The target is a DUF4160 domain-containing protein from Leptolyngbyaceae.

Target sequence, whose residues carry no prefix: MGNVLTADGFRFFMPSNDHEPNHVHVEKGEFATKIDISGDQAILMKGEESKRTAKDPKLRKKALRLANTYLQTLKEEWRLRQ

Starting antibody Fv, with heavy (H:) and light (L:) chains each numbered sequentially: VH: EVQLVESGGGLIQPGGSLRLSCAASGLTISKHAMSWVRQAPGKGLEWVSVILDDGNTYYADSVKGRFTISRDNSKNTLYLQMNSLRAEDTAVYYCARLDFDEGSWGQGTLVTVSS VL: DIQMTQSPSSLSASVGDRVTITCQASQDVGDQLNWYQQKPGKAPKLLIYDATSLETGVPSRFSGSGSGTDFTFTISSLQPEDIATYYCQQQRNIPTTFGQGTRLEIK

Structure prediction before any mutation:
Amino acid sequence: MGNVLTADGFRFFMPSNDHEPNHVHVEKGEFATKIDISGDQAILMKGEESKRTAKDPKLRKKALRLANTYLQTLKEEWRLRQ
Amino acid sequence: EVQLVESGGGLIQPGGSLRLSCAASGLTISKHAMSWVRQAPGKGLEWVSVILDDGNTYYADSVKGRFTISRDNSKNTLYLQMNSLRAEDTAVYYCARLDFDEGSWGQGTLVTVSS
Amino acid sequence: DIQMTQSPSSLSASVGDRVTITCQASQDVGDQLNWYQQKPGKAPKLLIYDATSLETGVPSRFSGSGSGTDFTFTISSLQPEDIATYYCQQQRNIPTTFGQGTRLEIK
């Protein structure tokens, strides 16, 4: 329904009522952040670096690596849901 | 301790089929991205396929349409179904967890495709 | 697909030598570049991940540097047990791809 993929326990999803451009949500346990997928590289959305749920540097790096590895899938799913 | 044990390799004729198994212990395969990687004799490493936690699958172009990655979560076992085998599929096949800071590899199983 | 080209394909060096192997990606892979050691008859062993980070238990004589498209793997003082084939691997895109390998021998 909103889920796009799950890799290594990281769940990537796109809520149906989200109007922010070109991004994906990711969570694993209490870790949660939003990732900008508009460019050639997946990066955190502006302001996400300071959020408590995105502070763990190991989980953040893992989430960004996975978003980059599967970036083509994430972009295609974004396109299909617009 | 993580252990990955491949089995099912052997000698098969071109056009044949073979199913490889990878029994896992020390990790739950349904909670990780799990890959097959192969190495032809005397050659380098070639990634073959991955199955994600949610069952999404990806394949190298060289095997797409002929190979199917799958798993049986109740047996904690990863599979590679190989159909329409060709001589160029001859390789040692490893199952692996290719997580960026945690590499776990099995010992490999040899598949030989020869007339 | 991202192609990974290693140089050299093989080399011989003496114990104590500094050894350098390079890896070039056909596209920007950021730092998502790993180095593996593979001894005959064995599975590959991860040495370096994220271009520069040593895997737990890997001796400090091994190091990696670079980002983007150009990466270097270094053994600061070659030991006899370092005889192996070395591979780089990118994980920036699927399919993940490996360099062709560099065979290292002691002369």

All structures and outcomes here are computed predictions, not laboratory measurements.

Q: H:Tyr58 rests against Tyr70 and hydrogen-bonds to Thr73, while L:Arg92 hydrogen-bonds to the backbone of Asp40, Asn68 and Thr69. Do H:Tyr58 to Gln and L:Arg92 to Tyr give the target a stronger partner than the starting design?

A: No, a far weaker one is predicted. The variant has no reliable placement on the target. Losing both aromatic packing and arginine's hydrogen bonds may be responsible, and the starting design remains the current lead.

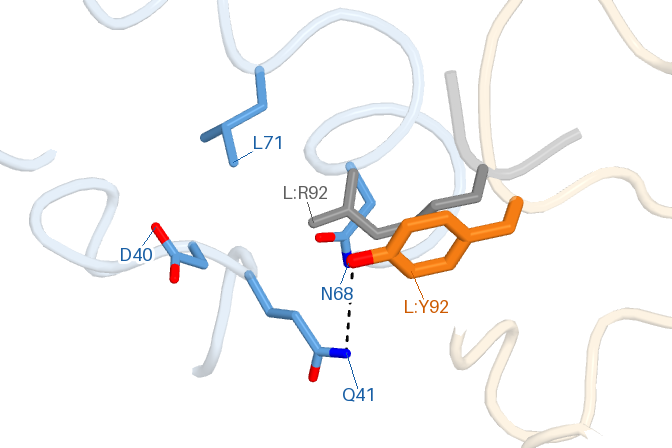
L:Arg92 to Tyr, with the old side chain gray, the new one orange, and target residues Asp40, Gln41, Asn68 and Leu71 blue. Here and below, any dashes link polar atoms that lie close in one sampled model; the description keeps to bonds found in a majority of the models.

Q: H:Asp53 lies along Thr6, Ala7 and Asp8, hydrogen-bonding to the backbone of Thr6, Asp8 and Gly9. Both it and H:Asp99 sit near the negative charge of Asp8. After H:Asp53 to Leu and H:Asp99 to Pro, how well does this antibody bind?

A: Much less well than before, the prediction suggests, with no dependable pose. Leucine cannot accept hydrogen bonds from the target's loop and proline may distort CDR-H3, either of which could outweigh reduced repulsion.

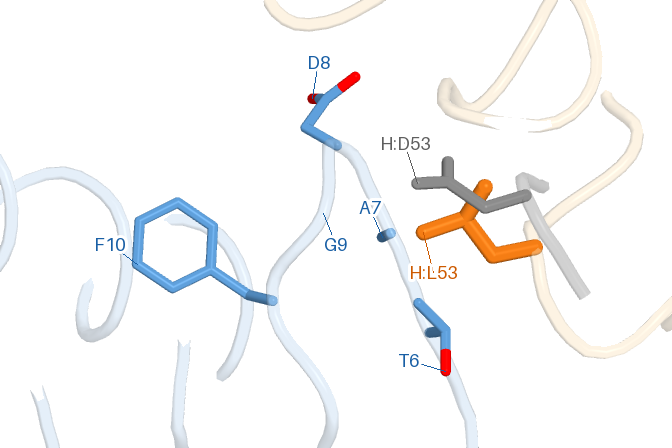
H:Asp53 to Leu, laid onto the earlier design's pose beside Thr6 through Phe10.

Q: H:Lys31 only grazes Asp8 and Gly9. Does H:Lys31 to Glu enhance binding?

A: No, predicted binding is essentially unaltered, and the substitution is not kept. Glutamate stays just as peripheral, which probably explains why reversing the charge matters little. Elsewhere, L:Gln91 gains a hydrogen bond to Arg65.

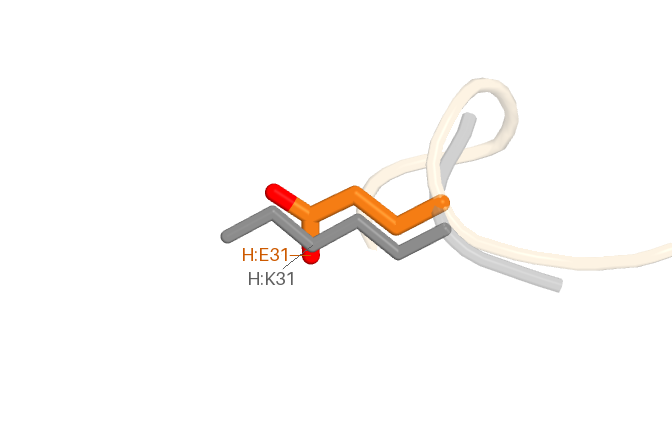
H:Lys31 to Glu, with no target residue near enough to draw.

Q: H:Asp53 holds the backbone of the Asp8 loop, and L:Gln32 leans on Arg65. Do H:Asp53 to Phe and L:Gln32 to Ile make a stronger partner than the current lead?

A: No, the computed partner is far weaker, and its position is uncertain. A bulky ring probably suits this polar loop poorly, though the isoleucine may share the blame.

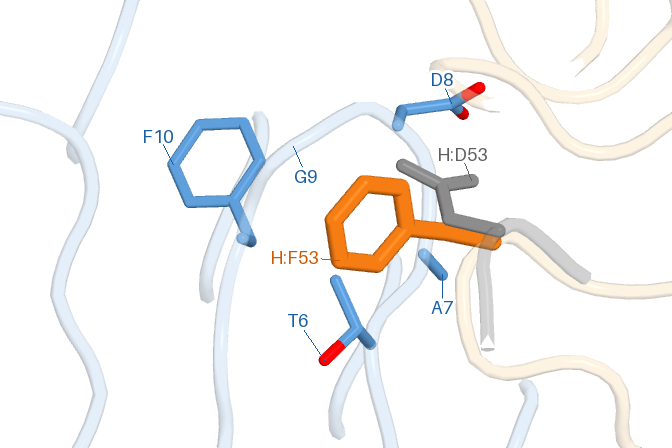
H:Asp53 to Phe, superimposed on the earlier design's pose near Thr6 through Phe10.

Q: H:Asp99, in CDR-H3, sits close to the similarly charged Asp8. After H:Asp99 to Ser, how well does the antibody bind?

A: Better than before, according to the prediction, and this variant becomes the current lead. Serine makes only faint contact with Asp8, so the gain likely comes from removing repulsion with a small, neutral side chain.

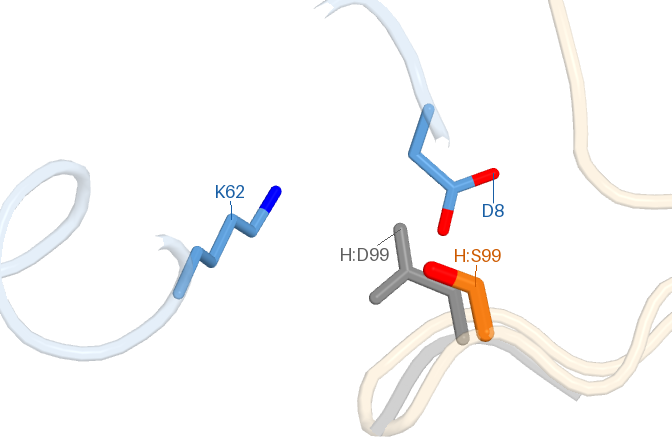
H:Asp99 to Ser, shown with Asp8 and Lys62.

Q: H:Asp54, in CDR-H2, lies against the strand residues Leu5 and Thr6 and hydrogen-bonds to the Thr6 backbone. Does H:Asp54 to Arg enhance binding?

A: No, it reduces predicted binding and is dropped. Arginine still touches Thr6 but loses the backbone bond and the Leu5 contact. The long side chain seems to fit the strand less closely, and a new bond from H:Ser99 to Asp8 does not compensate.

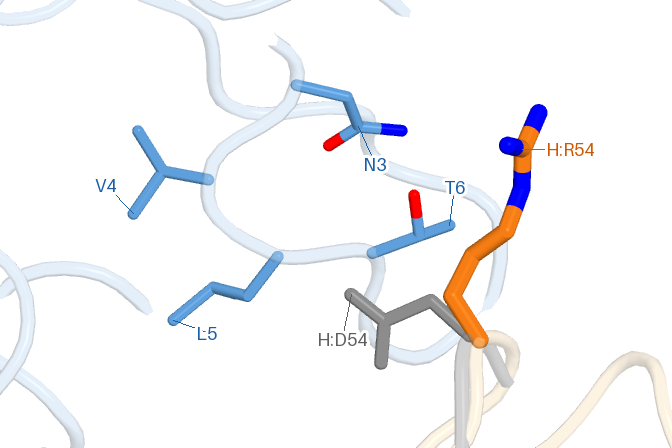
H:Asp54 to Arg, beside Asn3, Val4, Leu5 and Thr6.

Q: In the current lead, L:Arg92 of CDR-L3 rests on Asn68 and hydrogen-bonds to it and to the Asp40 backbone. Does L:Arg92 to Tyr alone give the target a stronger partner?

A: No, a weaker one is expected, so arginine stays. Tyrosine lies against Gln41 and Asn68 and makes a backbone bond with Thr69, but this apparently cannot replace the hydrogen bonds of arginine's side chain.

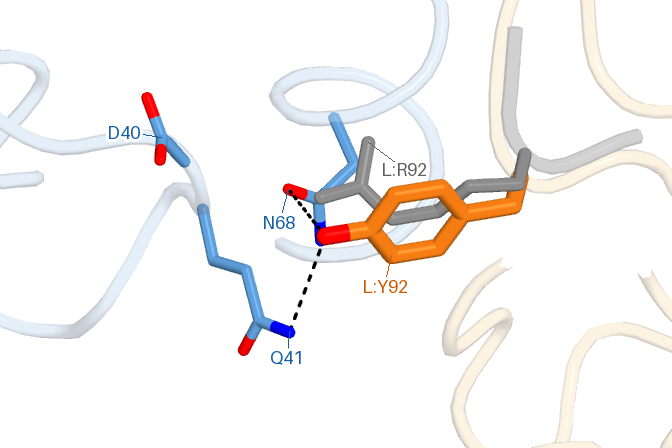
L:Arg92 to Tyr, among Asp40, Gln41 and Asn68.

Q: H:Asn56, in CDR-H2, hydrogen-bonds to the Val4 backbone, and L:Asp31, in CDR-L1, forms salt bridges with Lys61 and Arg65. After H:Asn56 to Arg and L:Asp31 to Thr, how well does the antibody bind?

A: It is predicted to bind better, and both substitutions enter the current lead. Arginine keeps the Val4 bond while reaching Thr73 and forming a salt bridge with Glu77. Threonine trades the old salt bridges for a hydrogen bond to Arg65. Elsewhere, H:Ser99 bonds to Asp8, H:Phe100 meets Lys61, and L:Gln32 gains a bond to Asn68 as L:Arg92 loses one. Arginine's reach from strand to helix is a plausible cause, but neither substitution is tested alone.

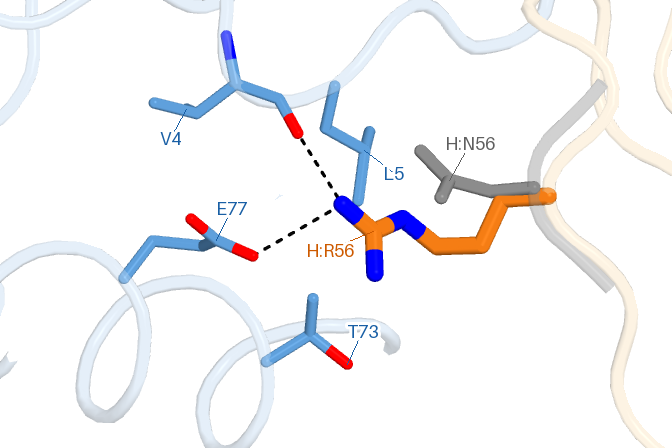
H:Asn56 to Arg, with Val4, Leu5, Thr73 and Glu77.

Q: H:Asp53 bonds to the backbone around Asp8, and H:Ser99 bonds to Asp8 itself. Do H:Asp53 to Leu and H:Ser99 to Arg enhance binding?

A: No, they sharply reduce modelled binding, and no trustworthy pose emerges. Although a positive charge near Asp8 looks attractive, arginine may be too large here, or losing the aspartate's hydrogen bonds may dominate.

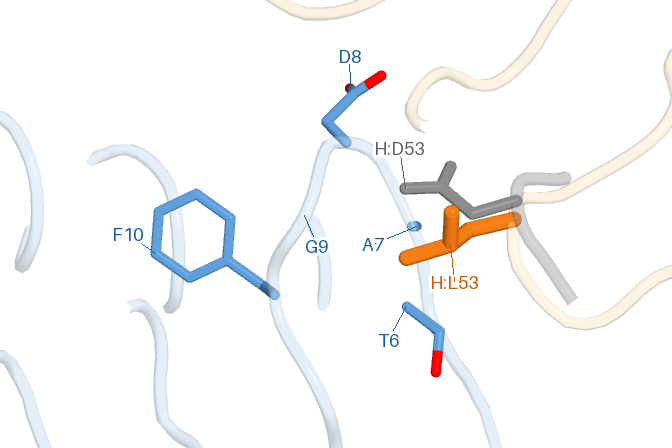
H:Asp53 to Leu, overlaid on the earlier design's pose with Thr6 through Phe10.

Q: H:Tyr58 contacts Tyr70 and Thr73, while H:Phe100 in CDR-H3 spreads across the helical residues Lys58, Lys61, Lys62 and Arg65. Do H:Tyr58 to Thr and H:Phe100 to Glu make a stronger partner?

A: No, the prediction is a weaker one. Threonine makes no lasting contact, and glutamate holds only Arg65, with which it forms a salt bridge. H:Ser99 shifts from Asp8 to Lys62, and L:Thr31 and L:Gln32 lose hydrogen bonds. Matching the helix's charge seems not to repay the loss of both aromatic rings.

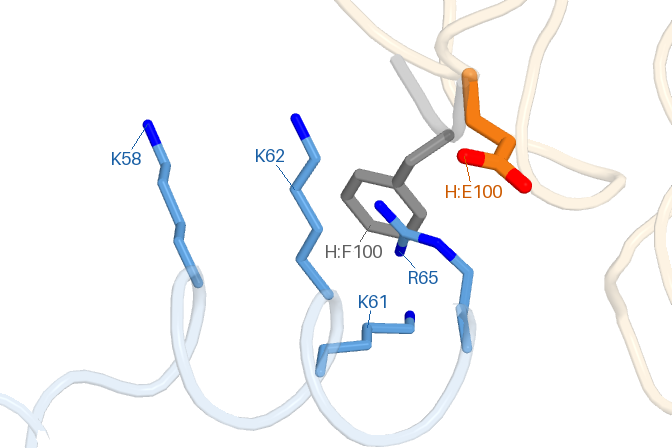
H:Phe100 to Glu, with Lys58, Lys61, Lys62 and Arg65.

Q: H:Asp54 engages Leu5 and Thr6, and H:Tyr58 engages Tyr70 and Thr73. After H:Asp54 to Thr and H:Tyr58 to Met, how well does the antibody bind?

A: It is expected to bind far less well. Threonine touches Thr6 and methionine touches Tyr70 and Thr73, but neither keeps its predecessor's hydrogen bond. H:Ala33 also loses its bond to Asp8, and H:Asp101 its salt bridge with Lys58. Packing alone may not keep CDR-H2 well seated.

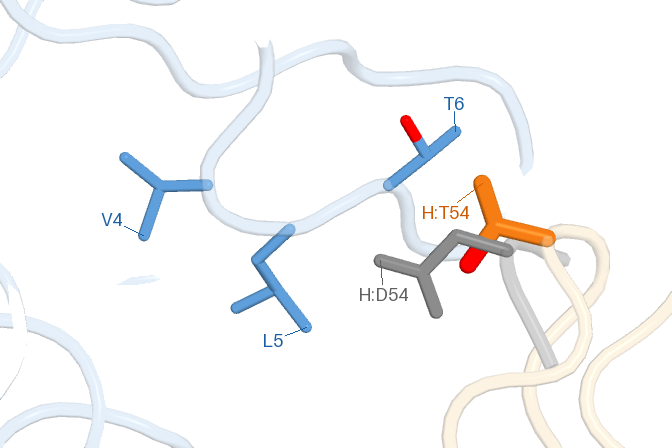
H:Asp54 to Thr, next to Val4, Leu5 and Thr6.

Q: H:His32, in CDR-H1, just brushes Asp8, to which H:Ser99 hydrogen-bonds. Do H:His32 to Tyr and H:Ser99 to Asp enhance binding?

A: No, they greatly reduce computed binding. Tyrosine remains marginal, while aspartate gains a salt bridge with Lys62 but presses its charge against Asp8. Renewed repulsion is the likely cost, since the reverse substitution helps on its own, though tyrosine could contribute.

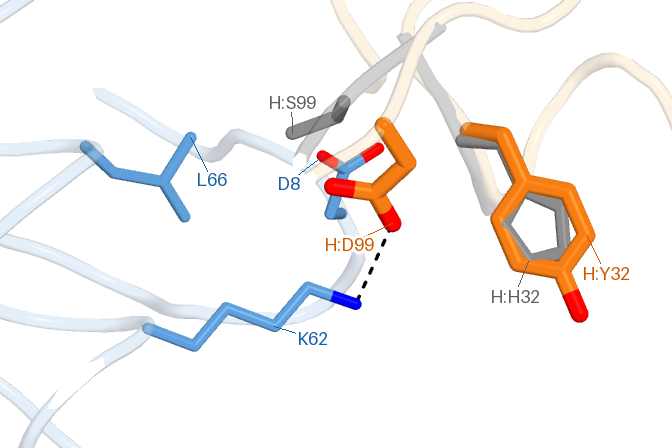
H:Ser99 to Asp and H:His32 to Tyr, with Asp8, Lys62 and Leu66.

Q: H:Asp53 fits against Thr6 through Gly9, and L:Thr96 in CDR-L3 scarcely reaches Thr69. Do H:Asp53 to Glu and L:Thr96 to Ile give the target a stronger partner?

A: No, a weaker one is predicted. Glutamate keeps the bonds to the Asp8 and Gly9 backbone, but the backbone pairing with Thr6 disappears, as do the bonds from H:Ala33 and H:Ser99 to Asp8. Isoleucine has no stable contact. The longer acid may push the target's loop away.

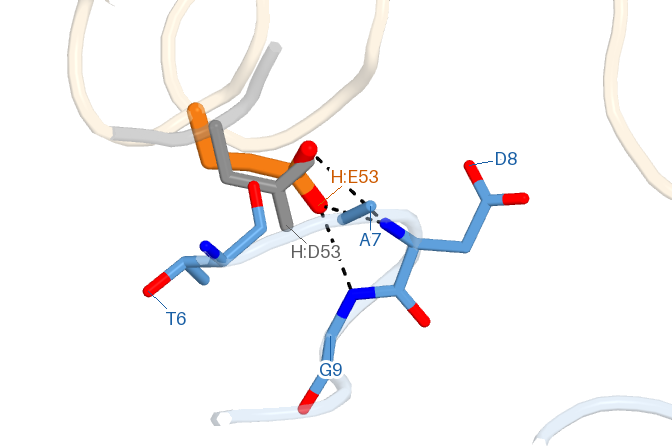
H:Asp53 to Glu, alongside Thr6, Ala7, Asp8 and Gly9.

Q: H:Asp54 sits on Leu5 and Thr6, and H:Phe100 covers Lys58, Lys61, Lys62 and Arg65. After H:Asp54 to Trp and H:Phe100 to Ile, how well does the antibody bind?

A: Far less well than before, as modelled. Tryptophan finds no consistent contact, and H:Leu52 loses Leu5. Isoleucine touches Lys62, Arg65 and Leu66 but misses Lys58 and Lys61. A looser hold on the strand and altered packing on the helix could both matter.

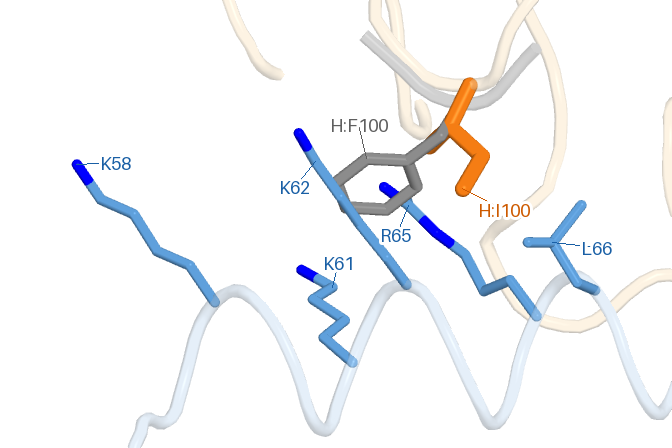
H:Phe100 to Ile, with Lys58, Lys61, Lys62, Arg65 and Leu66.

Q: H:His32 has only a glancing contact with Asp8. Does H:His32 to Val enhance binding?

A: No, expected binding is about the same, and histidine stays. Valine touches Asp8 just as lightly, suggesting that this side chain contributes little.

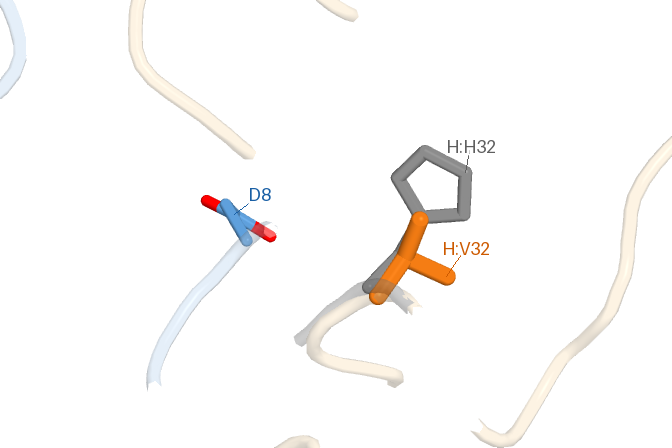
H:His32 to Val, near Asp8.

Q: The framework residue L:Tyr49 skims Lys58, and L:Thr96 skims Thr69. Do L:Tyr49 to Phe and L:Thr96 to Ile make a stronger partner than the current lead?

A: No, a roughly equivalent one is predicted, and neither is kept. Neither new side chain stays in contact with the target, although L:Ile94 now meets Thr69. Both positions seem peripheral, which points to H:Asp53 to Glu as the likelier cause of the loss in the earlier trial with L:Thr96 to Ile.

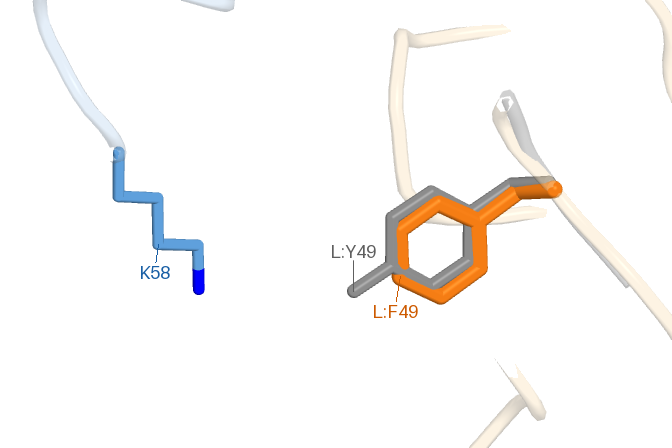
L:Tyr49 to Phe, near Lys58.

The best design overall carries H:Asn56 to Arg, H:Asp99 to Ser and L:Asp31 to Thr. It has a confidently modelled interface and is predicted to bind far better than the start.

Final sequence: VH: EVQLVESGGGLIQPGGSLRLSCAASGLTISKHAMSWVRQAPGKGLEWVSVILDDGRTYYADSVKGRFTISRDNSKNTLYLQMNSLRAEDTAVYYCARLSFDEGSWGQGTLVTVSS VL: DIQMTQSPSSLSASVGDRVTITCQASQDVGTQLNWYQQKPGKAPKLLIYDATSLETGVPSRFSGSGSGTDFTFTISSLQPEDIATYYCQQQRNIPTTFGQGTRLEIK

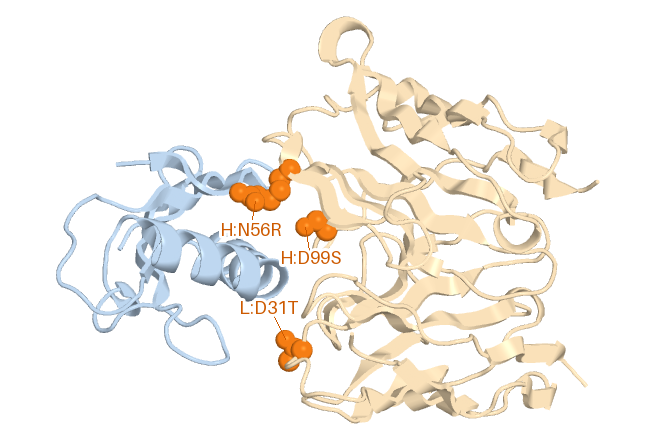
The whole final complex, with the target pale blue, the antibody pale orange, and side chains that differ from the start as orange spheres.

The predictions favor a binder whose CDR-H2 follows the target from Val4 to Gly9, with short, hydrogen-bonding side chains at H:Asp53 and H:Asp54. They prefer small, neutral H:Ser99 beside Asp8, and the long hydrogen-bond donor L:Arg92 near Asp40 and Asn68.

On the evidence of paired substitutions, they also favor aromatic H:Tyr58 against Tyr70, aromatic H:Phe100 across the basic helix, and H:Arg56 reaching Glu77, accompanied by L:Thr31. H:Asp101 and L:Asp50, never varied, supply salt bridges to that basic helix.

The predictions argue against an acid in place of H:Ser99, bulkier or hydrophobic replacements for the CDR-H2 aspartates, and giving up backbone hydrogen bonds for packing. They show little to gain from the substitutions tried at the fringe positions H:Lys31, H:His32, L:Tyr49 and L:Thr96.